# Interface mutations in a minibinder designed against an L7Ae-like protein

The target was a ribosomal protein L7Ae-like RNA K-turn-binding protein from Acetobacteraceae, or possibly one domain of it. Its site was a largely hydrophobic surface of helices, strands and loops, with several charged residues.

Target sequence: MKDFLGFARRGGEAVAGREAVLEWLRAGRVALVVQASDGSPAERERLLGRRELPVLAPLSGEALGAVFGRDRVVHVAVAPGKLAQGLLVEAERLAGFEMDAGHGPA

Starting 69-residue binder: SSPFDVLAKVENPKVLAIGLLLVAIALDDEEIAEEIQKFYEENGYDGKEEAIEFVKKLVEKKLKKKKKH

Predicted starting complex, target first:
């Protein structure tokens, strides 16, 4: 646990893709999740499980993919820090973003 | 396509701001993120094309430095 968390911090502030996001979630290294706006609430629920984290869904999977250099990205995890704080500030100003970190039907 | 071409299609300027911050996050670059936040603090959300061009120049400058390695 401790070695994995230290390792993740050296690797950067964000990861994209389901498996990488799961690894960071299990390590407790995630301050917020960005999900594609056309992503499935059921997939989000399966990914997050019982964790209560902010979720932002501002961009389509195509747009999020373009940002991360892929055809499509559905899930991104962001580590605690200045980058995460900046995202949360802008998300609050947007008002009405889907902040559902819990249990949604499919 | 480039992230800036796709982000240019975003109509909501606050969604665009989040998209531009995500570019900085994808690059793992706190300096770019700080400059984006300063841009919006100083200029507000009215200038979509100006914001995109500002961030595009920041990213291009950063990539040029890496190329000289």
């Amino acid at each position: 646990m401790k070695d994995f968390l230290g390792f993740a911090r050296r690797g950067g502030e964000a990861v994209a893709g389901r498996e990488a996001v799961l690894e960071w979630l299990r390590a407790g290294r995630v301050a917020l999740v960005v999900q594609a706006s056309d992503g499935s609430p059921a997939e989000r629920e399966r990914l997050l499980g019982r964790r209560e984290l902010p979720v932002l869904a501002p961009l389509s999977g195509e747009a999020l993919g373009a940002v991360f250099g892929r055809d499509r990205v559905v899930h991104v995890a962001v580590a605690p820090g200045k980058l995460a704080q900046g995202l949360l500030v802008e998300a609050e100003r947007l008002a009405g973003f889907e902040m559902d970190a819990g249990h949604g039907p499919a | 396509s480039s992230p800036f071409d796709v982000l240019a299609k975003v109509e909501n300027p606050k969604v665009l701001a989040i998209g531009l911050l995500l570019v900085a996050i994808a690059l793992d670059d706190e300096e770019i993120a700080e400059e984006i936040q300063k841009f919006y603090e100083e200029n507000g959300y009215d200038g979509k094309e100006e914001a995109i061009e500002f961030v595009k120049k920041l990213v291009e400058k950063k990539l040029k430095k890496k190329k000289k390695h």

Structures were computed rather than measured, as was each verdict on whether binding improved, weakened or held. Every candidate was made from the best design so far, called the parent. Mutated residues belong to the binder, and their contact partners to the target.

## Val10Ile

Val10, in a loop, grazed target Leu59. The candidate scored about level with the parent and was not kept. Isoleucine made similarly marginal contact, so its extra carbon apparently added little.

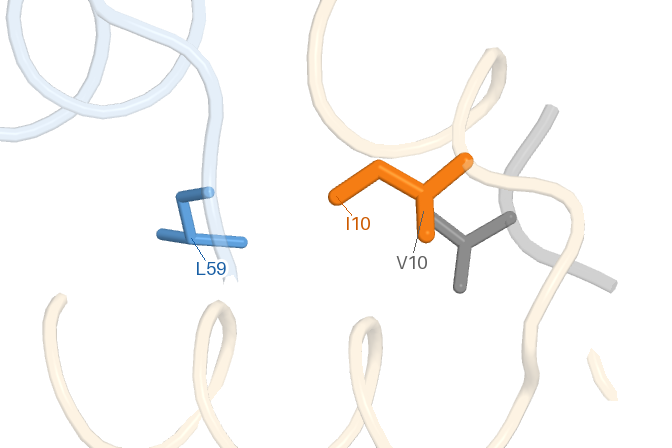
Val10Ile is shown near target Leu59, with the old side chain gray, the new one orange and the target blue. Each close-up shows one of several predicted models, with close polar atoms joined by dashes; the text follows the consensus of the predictions, so the two can differ.

## Leu7Ala + Glu34Asp + Gln37Arg

Leu7 in helix 1 rested against Leu59. In helix 3, Glu34 formed a salt bridge with Lys82, and Gln37 brushed Gly86. This combination scored below the parent. Arg37 gained contact with Gly86, but Ala7 and Asp34 had no stable partners. Their shorter reach may explain the decline, although neither mutation was tested alone.

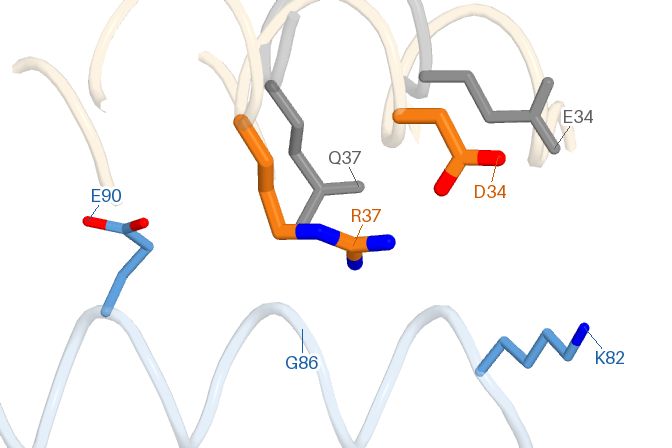
Gln37Arg and Glu34Asp appear with target Lys82, Gly86 and Glu90.

## Asp28His

Loop residue Asp28 hydrogen-bonded to the backbone of Glu13, close to that residue's negative charge. Histidine scored below the parent. It kept the hydrogen bond, removed the charge repulsion and added contact with Gly12, so the contacts did not explain the result.

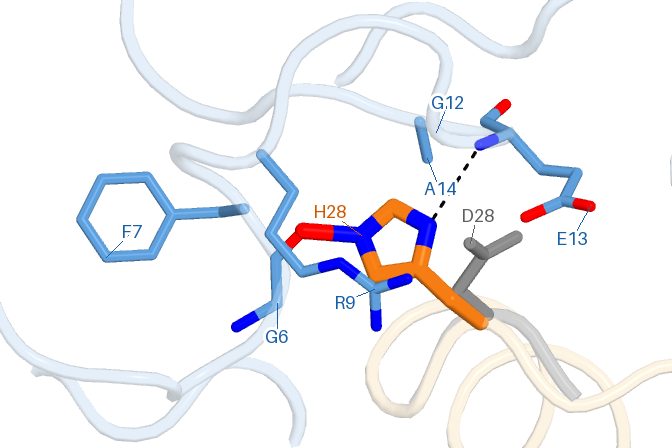
Asp28His is shown with target residues including Gly12 and Glu13.

## Leu22Glu

Leu22 in helix 2 lay against Val34 and Leu87. With glutamate there, the design scored far below the parent and could not be placed reliably on the target. Burying a carboxylate among hydrophobic side chains was the likely cost.

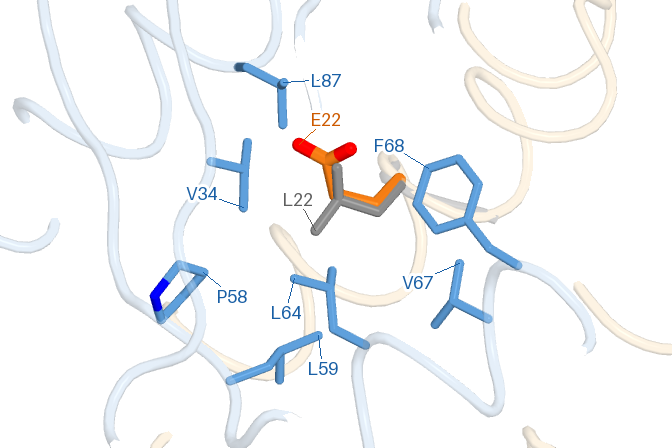
Leu22Glu is overlaid on the parent's pose near target Val34, Leu59 and Leu87.

## Lys14Phe + Ala17Val + Ala26Ile

Along helix 2, Lys14 contacted Arg93 and Leu94, Ala17 skimmed Glu90, and Ala26 met Val67 and Phe68. The candidate scored below the parent. Phe14 added Phe97, Val17 pressed against Glu90 and Ile26 kept its partners, but binder Leu7 lost Leu59. Added bulk may have disturbed the helix's fit, though no single mutation could be blamed.

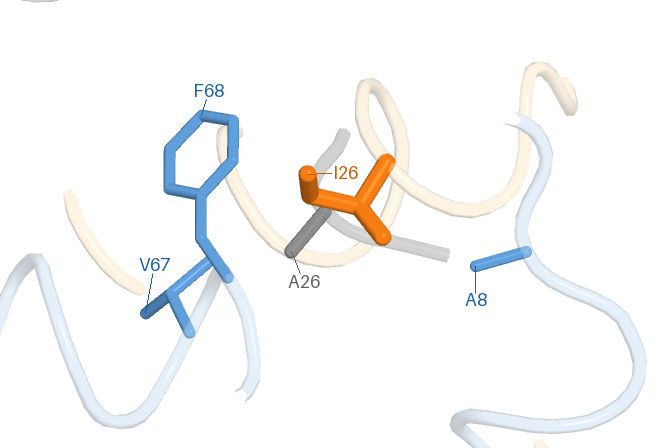
Ala26Ile appears beside target Ala8, Val67 and Phe68.

## Asp28Gly

Asp28, the hydrogen-bond partner of the Glu13 backbone, was replaced by glycine. The result scored on a par with the parent, which was retained. Gly28 only grazed Glu13, suggesting that the bond was dispensable or that relief of repulsion offset its loss.

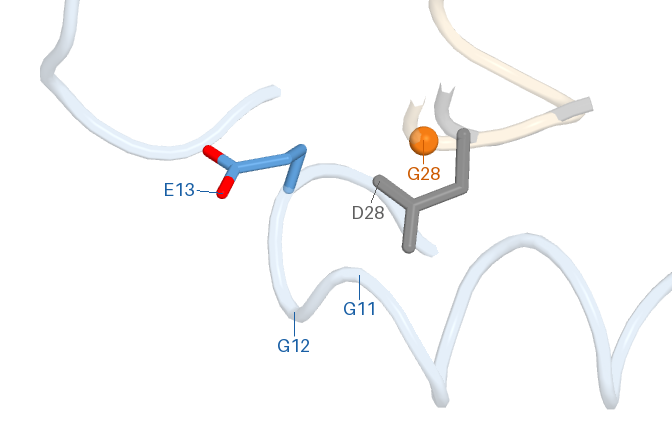
Asp28Gly is drawn with target Gly11, Gly12 and Glu13.

## Asp29Asn

Loop residue Asp29 made glancing contact with Leu83. Asparagine scored about the same and was not adopted. It touched Leu83 just as lightly, so charge at this peripheral position probably mattered little.

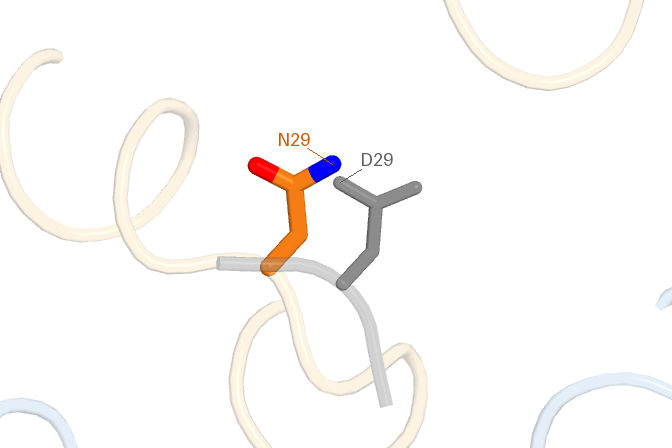
Asp29Asn is shown with no target residue near enough to draw.

## Val15Thr

Val15 in helix 2 sat against Pro58 and Leu94. The candidate scored roughly even with the parent, which stayed in place. Thr15 kept Pro58 but lost Leu94. Its valine-like branched shape may have made the added hydroxyl tolerable.

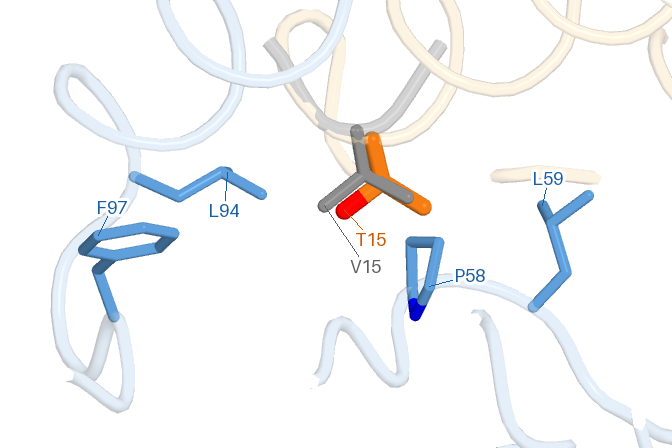
Val15Thr appears with target Pro58, Leu59, Leu94 and Phe97.

## Leu7Ile + Leu22Gln + Asp29Ala

Leu7 contacted Leu59, Leu22 met Val34 and Leu87, and Asp29 brushed Leu83. Together, the mutations scored far below the parent, leaving the binding arrangement uncertain. Given the glutamate result, a polar residue at position 22 was the leading suspect, although glutamine was not tested alone.

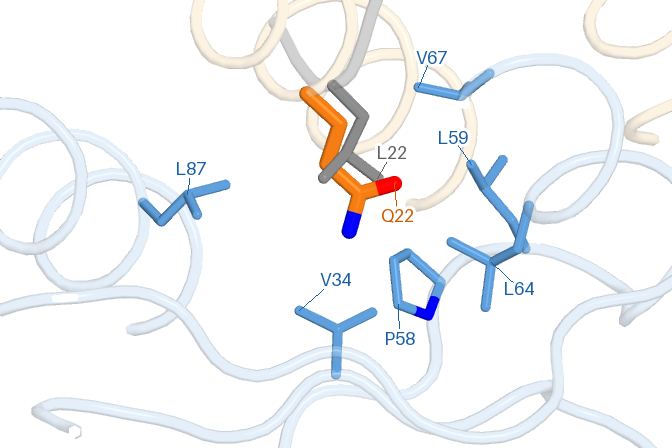
Leu22Gln is shown with target residues including Val34, Leu59 and Leu87.

## Ala33Phe

Ala33 in helix 3 scarcely reached Leu83. Phenylalanine scored above the parent, and this candidate became the new parent. The ring packed against Leu83, Gly86 and Leu87. Because glycine has no side chain, Gly86 probably left a hollow on the target helix that a large hydrophobic group could fill. Elsewhere, binder Val6 gained Glu62 and binder Leu22 lost Leu87.

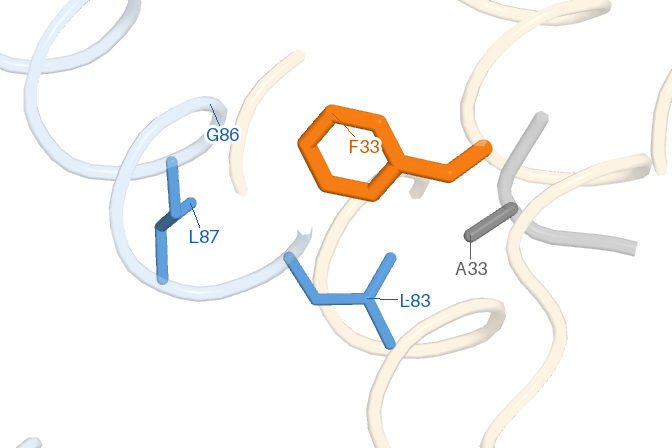
Ala33Phe is drawn with target Leu83, Gly86 and Leu87.

## Ile18Lys + Leu21His + Leu27Ala

In helix 2, Ile18 nestled among Pro58, Leu87, Glu90, Ala91 and Leu94, while Leu21 touched Glu90 and Leu27 touched Leu5. The candidate scored far below its Phe33 parent. The binder shifted, Lys18 lost Leu87 and Glu90, His21 stayed on Glu90, and Ala27 merely grazed Arg10. A charge in the mostly hydrophobic surroundings of position 18 was a plausible cause, but the other mutations may have contributed.

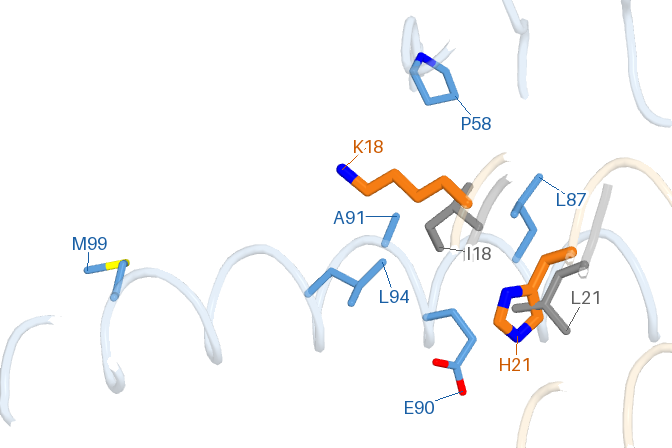
Ile18Lys and Leu21His appear with target residues including Pro58, Leu87, Glu90 and Leu94.

## Ile25Arg

Ile25 in helix 2 leaned on Leu83 and Leu87. Arginine scored far below the parent. It kept Leu83 and formed a salt bridge with Glu13, but lost Leu87, while binder Ala26 separated from Val67 and Phe68. The ion pair apparently could not compensate for disrupted hydrophobic packing.

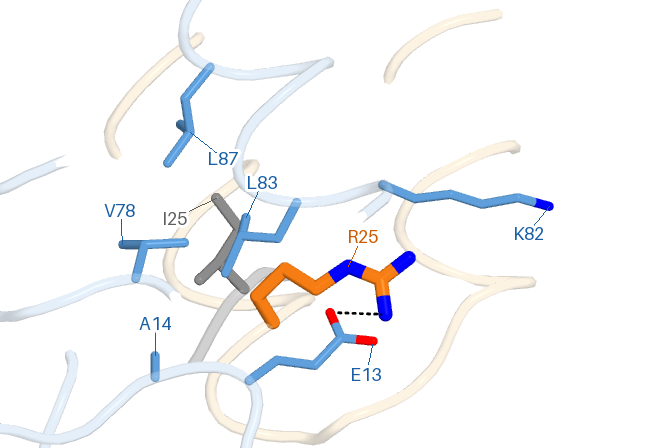
Ile25Arg is shown with target residues including Glu13, Leu83 and Leu87.

## Leu22Phe

In this parent, Leu22 contacted Val34. The phenylalanine candidate scored far below it. The ring reached Val34, Phe68, Val76 and Leu87, yet binder Leu7 lost Leu59, and binder Val23 and Ala26 lost Val67. The larger side chain probably wedged the neighboring surfaces apart, implying that size mattered here as well as hydrophobicity.

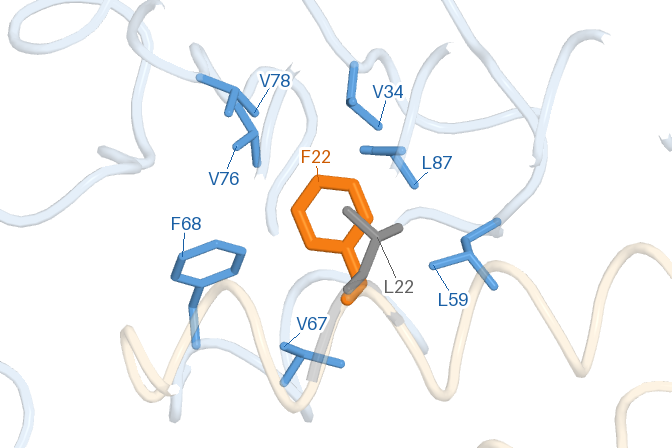
Leu22Phe appears among target residues including Val34, Phe68, Val76 and Leu87.

## Pro3Val + Gln37Arg + Glu41Ala

Pro3 in helix 1 touched target Phe4 and Ala66. In helix 3, Gln37 now hydrogen-bonded to Glu90, and Glu41 had no lasting partner. This candidate scored above the parent, and all three mutations were carried forward.

Val3 packed against Ala66 and Val67, and Arg37 formed a salt bridge with Glu90 despite the nearby positive charge of target Arg93. Ala41 remained unengaged, while binder Glu30 gained a salt bridge with Lys82. Nonpolar packing and charge pairing may both have helped, but their effects were not separated, and Gln37Arg had also appeared in an unfavorable combination.

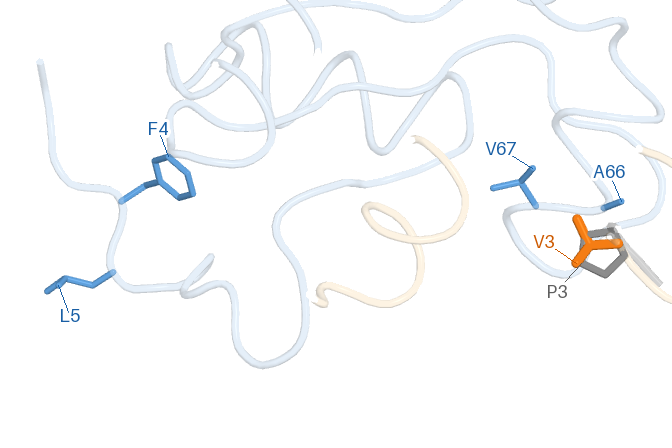
Pro3Val is drawn with target Phe4, Leu5, Ala66 and Val67.

## Lys14Arg + Asp28Gly + Asp29Ser

Lys14 lay against Leu94 and Phe97, Asp28 touched Gly12 near Glu13, and Asp29 lacked a stable contact. The candidate scored about level with the new parent and was set aside. Arg14 retained only Leu94, while Gly28 and Ser29 made faint contacts, again suggesting that these loop aspartates contributed little overall.

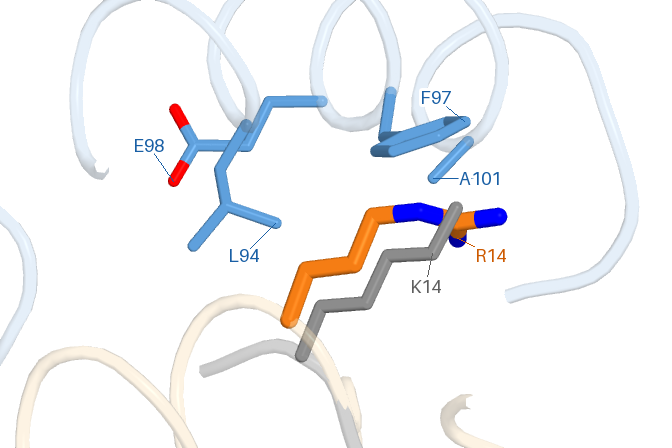
Lys14Arg appears with target Leu94, Phe97, Glu98 and Ala101.

## Glu35Lys

Glu35 in helix 3 had no persistent contact with the target. Reversing its charge scored much the same, leaving the parent unchanged. Lys35 also found no partner, consistent with a position outside the interface.

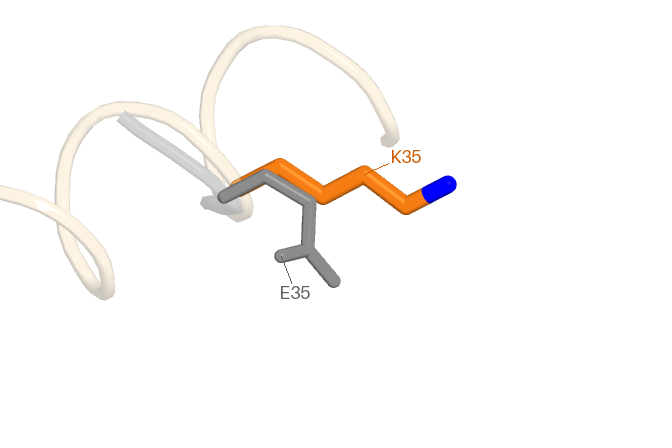
Glu35Lys is shown with no target residue within drawing distance.

## Leu7Pro + Ile18Asn + Leu22Gln

Leu7 touched Leu59, Ile18 sat between Pro58 and the target helix bearing Leu87 and Leu94, and Leu22 met Val34. The combination scored far below the parent and gave no dependable model of the complex. Proline may have distorted helix 1, and both amides probably suited their hydrophobic surroundings poorly, but the individual effects were unresolved.

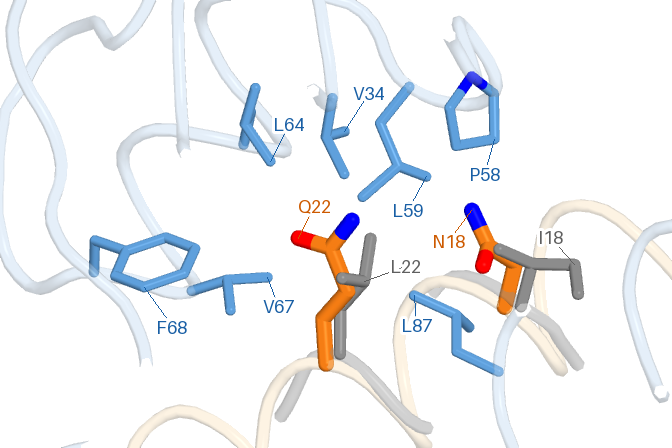
Ile18Asn and Leu22Gln are overlaid on the parent's pose near target Val34, Pro58 and Leu87.

## Pro3Val + Ala33Phe + Gln37Arg + Glu41Ala

The best design overall carried these four mutations. It scored far above the starting binder, and its interface was predicted with confidence.

Final sequence: SSVFDVLAKVENPKVLAIGLLLVAIALDDEEIFEEIRKFYAENGYDGKEEAIEFVKKLVEKKLKKKKKH

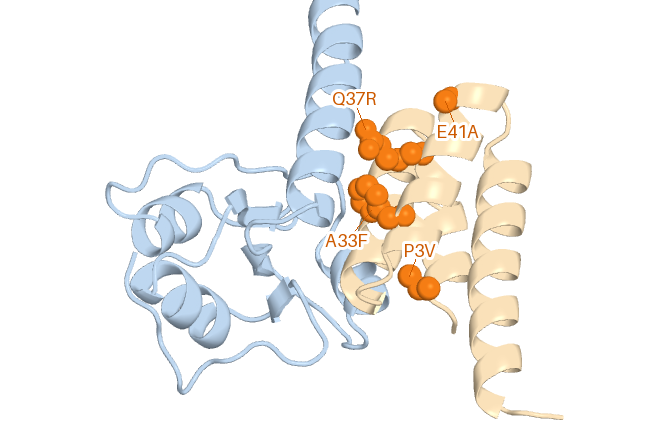
The final complex shows the target in pale blue, the binder in pale orange and the mutated side chains as orange spheres.

The predictions favored an aliphatic face on binder helix 2, with Ile18, Leu21, Leu22 and Ile25 covering the target surface around Val34, Pro58, Leu83 and Leu87. Leucine was preferred at position 22 over both glutamate and phenylalanine. Binder Val23 and the small Ala26 met target Val67, while Val3, Val6 and Leu7 extended the nonpolar contact along helix 1.

On helix 3, an aromatic residue at position 33, over target Gly86, was the only improvement traced to a single mutation. Binder Glu30 and Arg37 complemented target Lys82 and Glu90, although their separate value was untested. Binder positions 10, 15, 29 and 35 tolerated the single substitutions tried, and position 28 accepted glycine better than histidine.

The predictions argued against charge at binder positions 22 and 25 and extra bulk at 22, even when new contacts formed. Evidence from combined mutations also disfavored polar residues at 18 and 22, shortening 7 and 34 together, and enlarging 14, 17 and 26 together.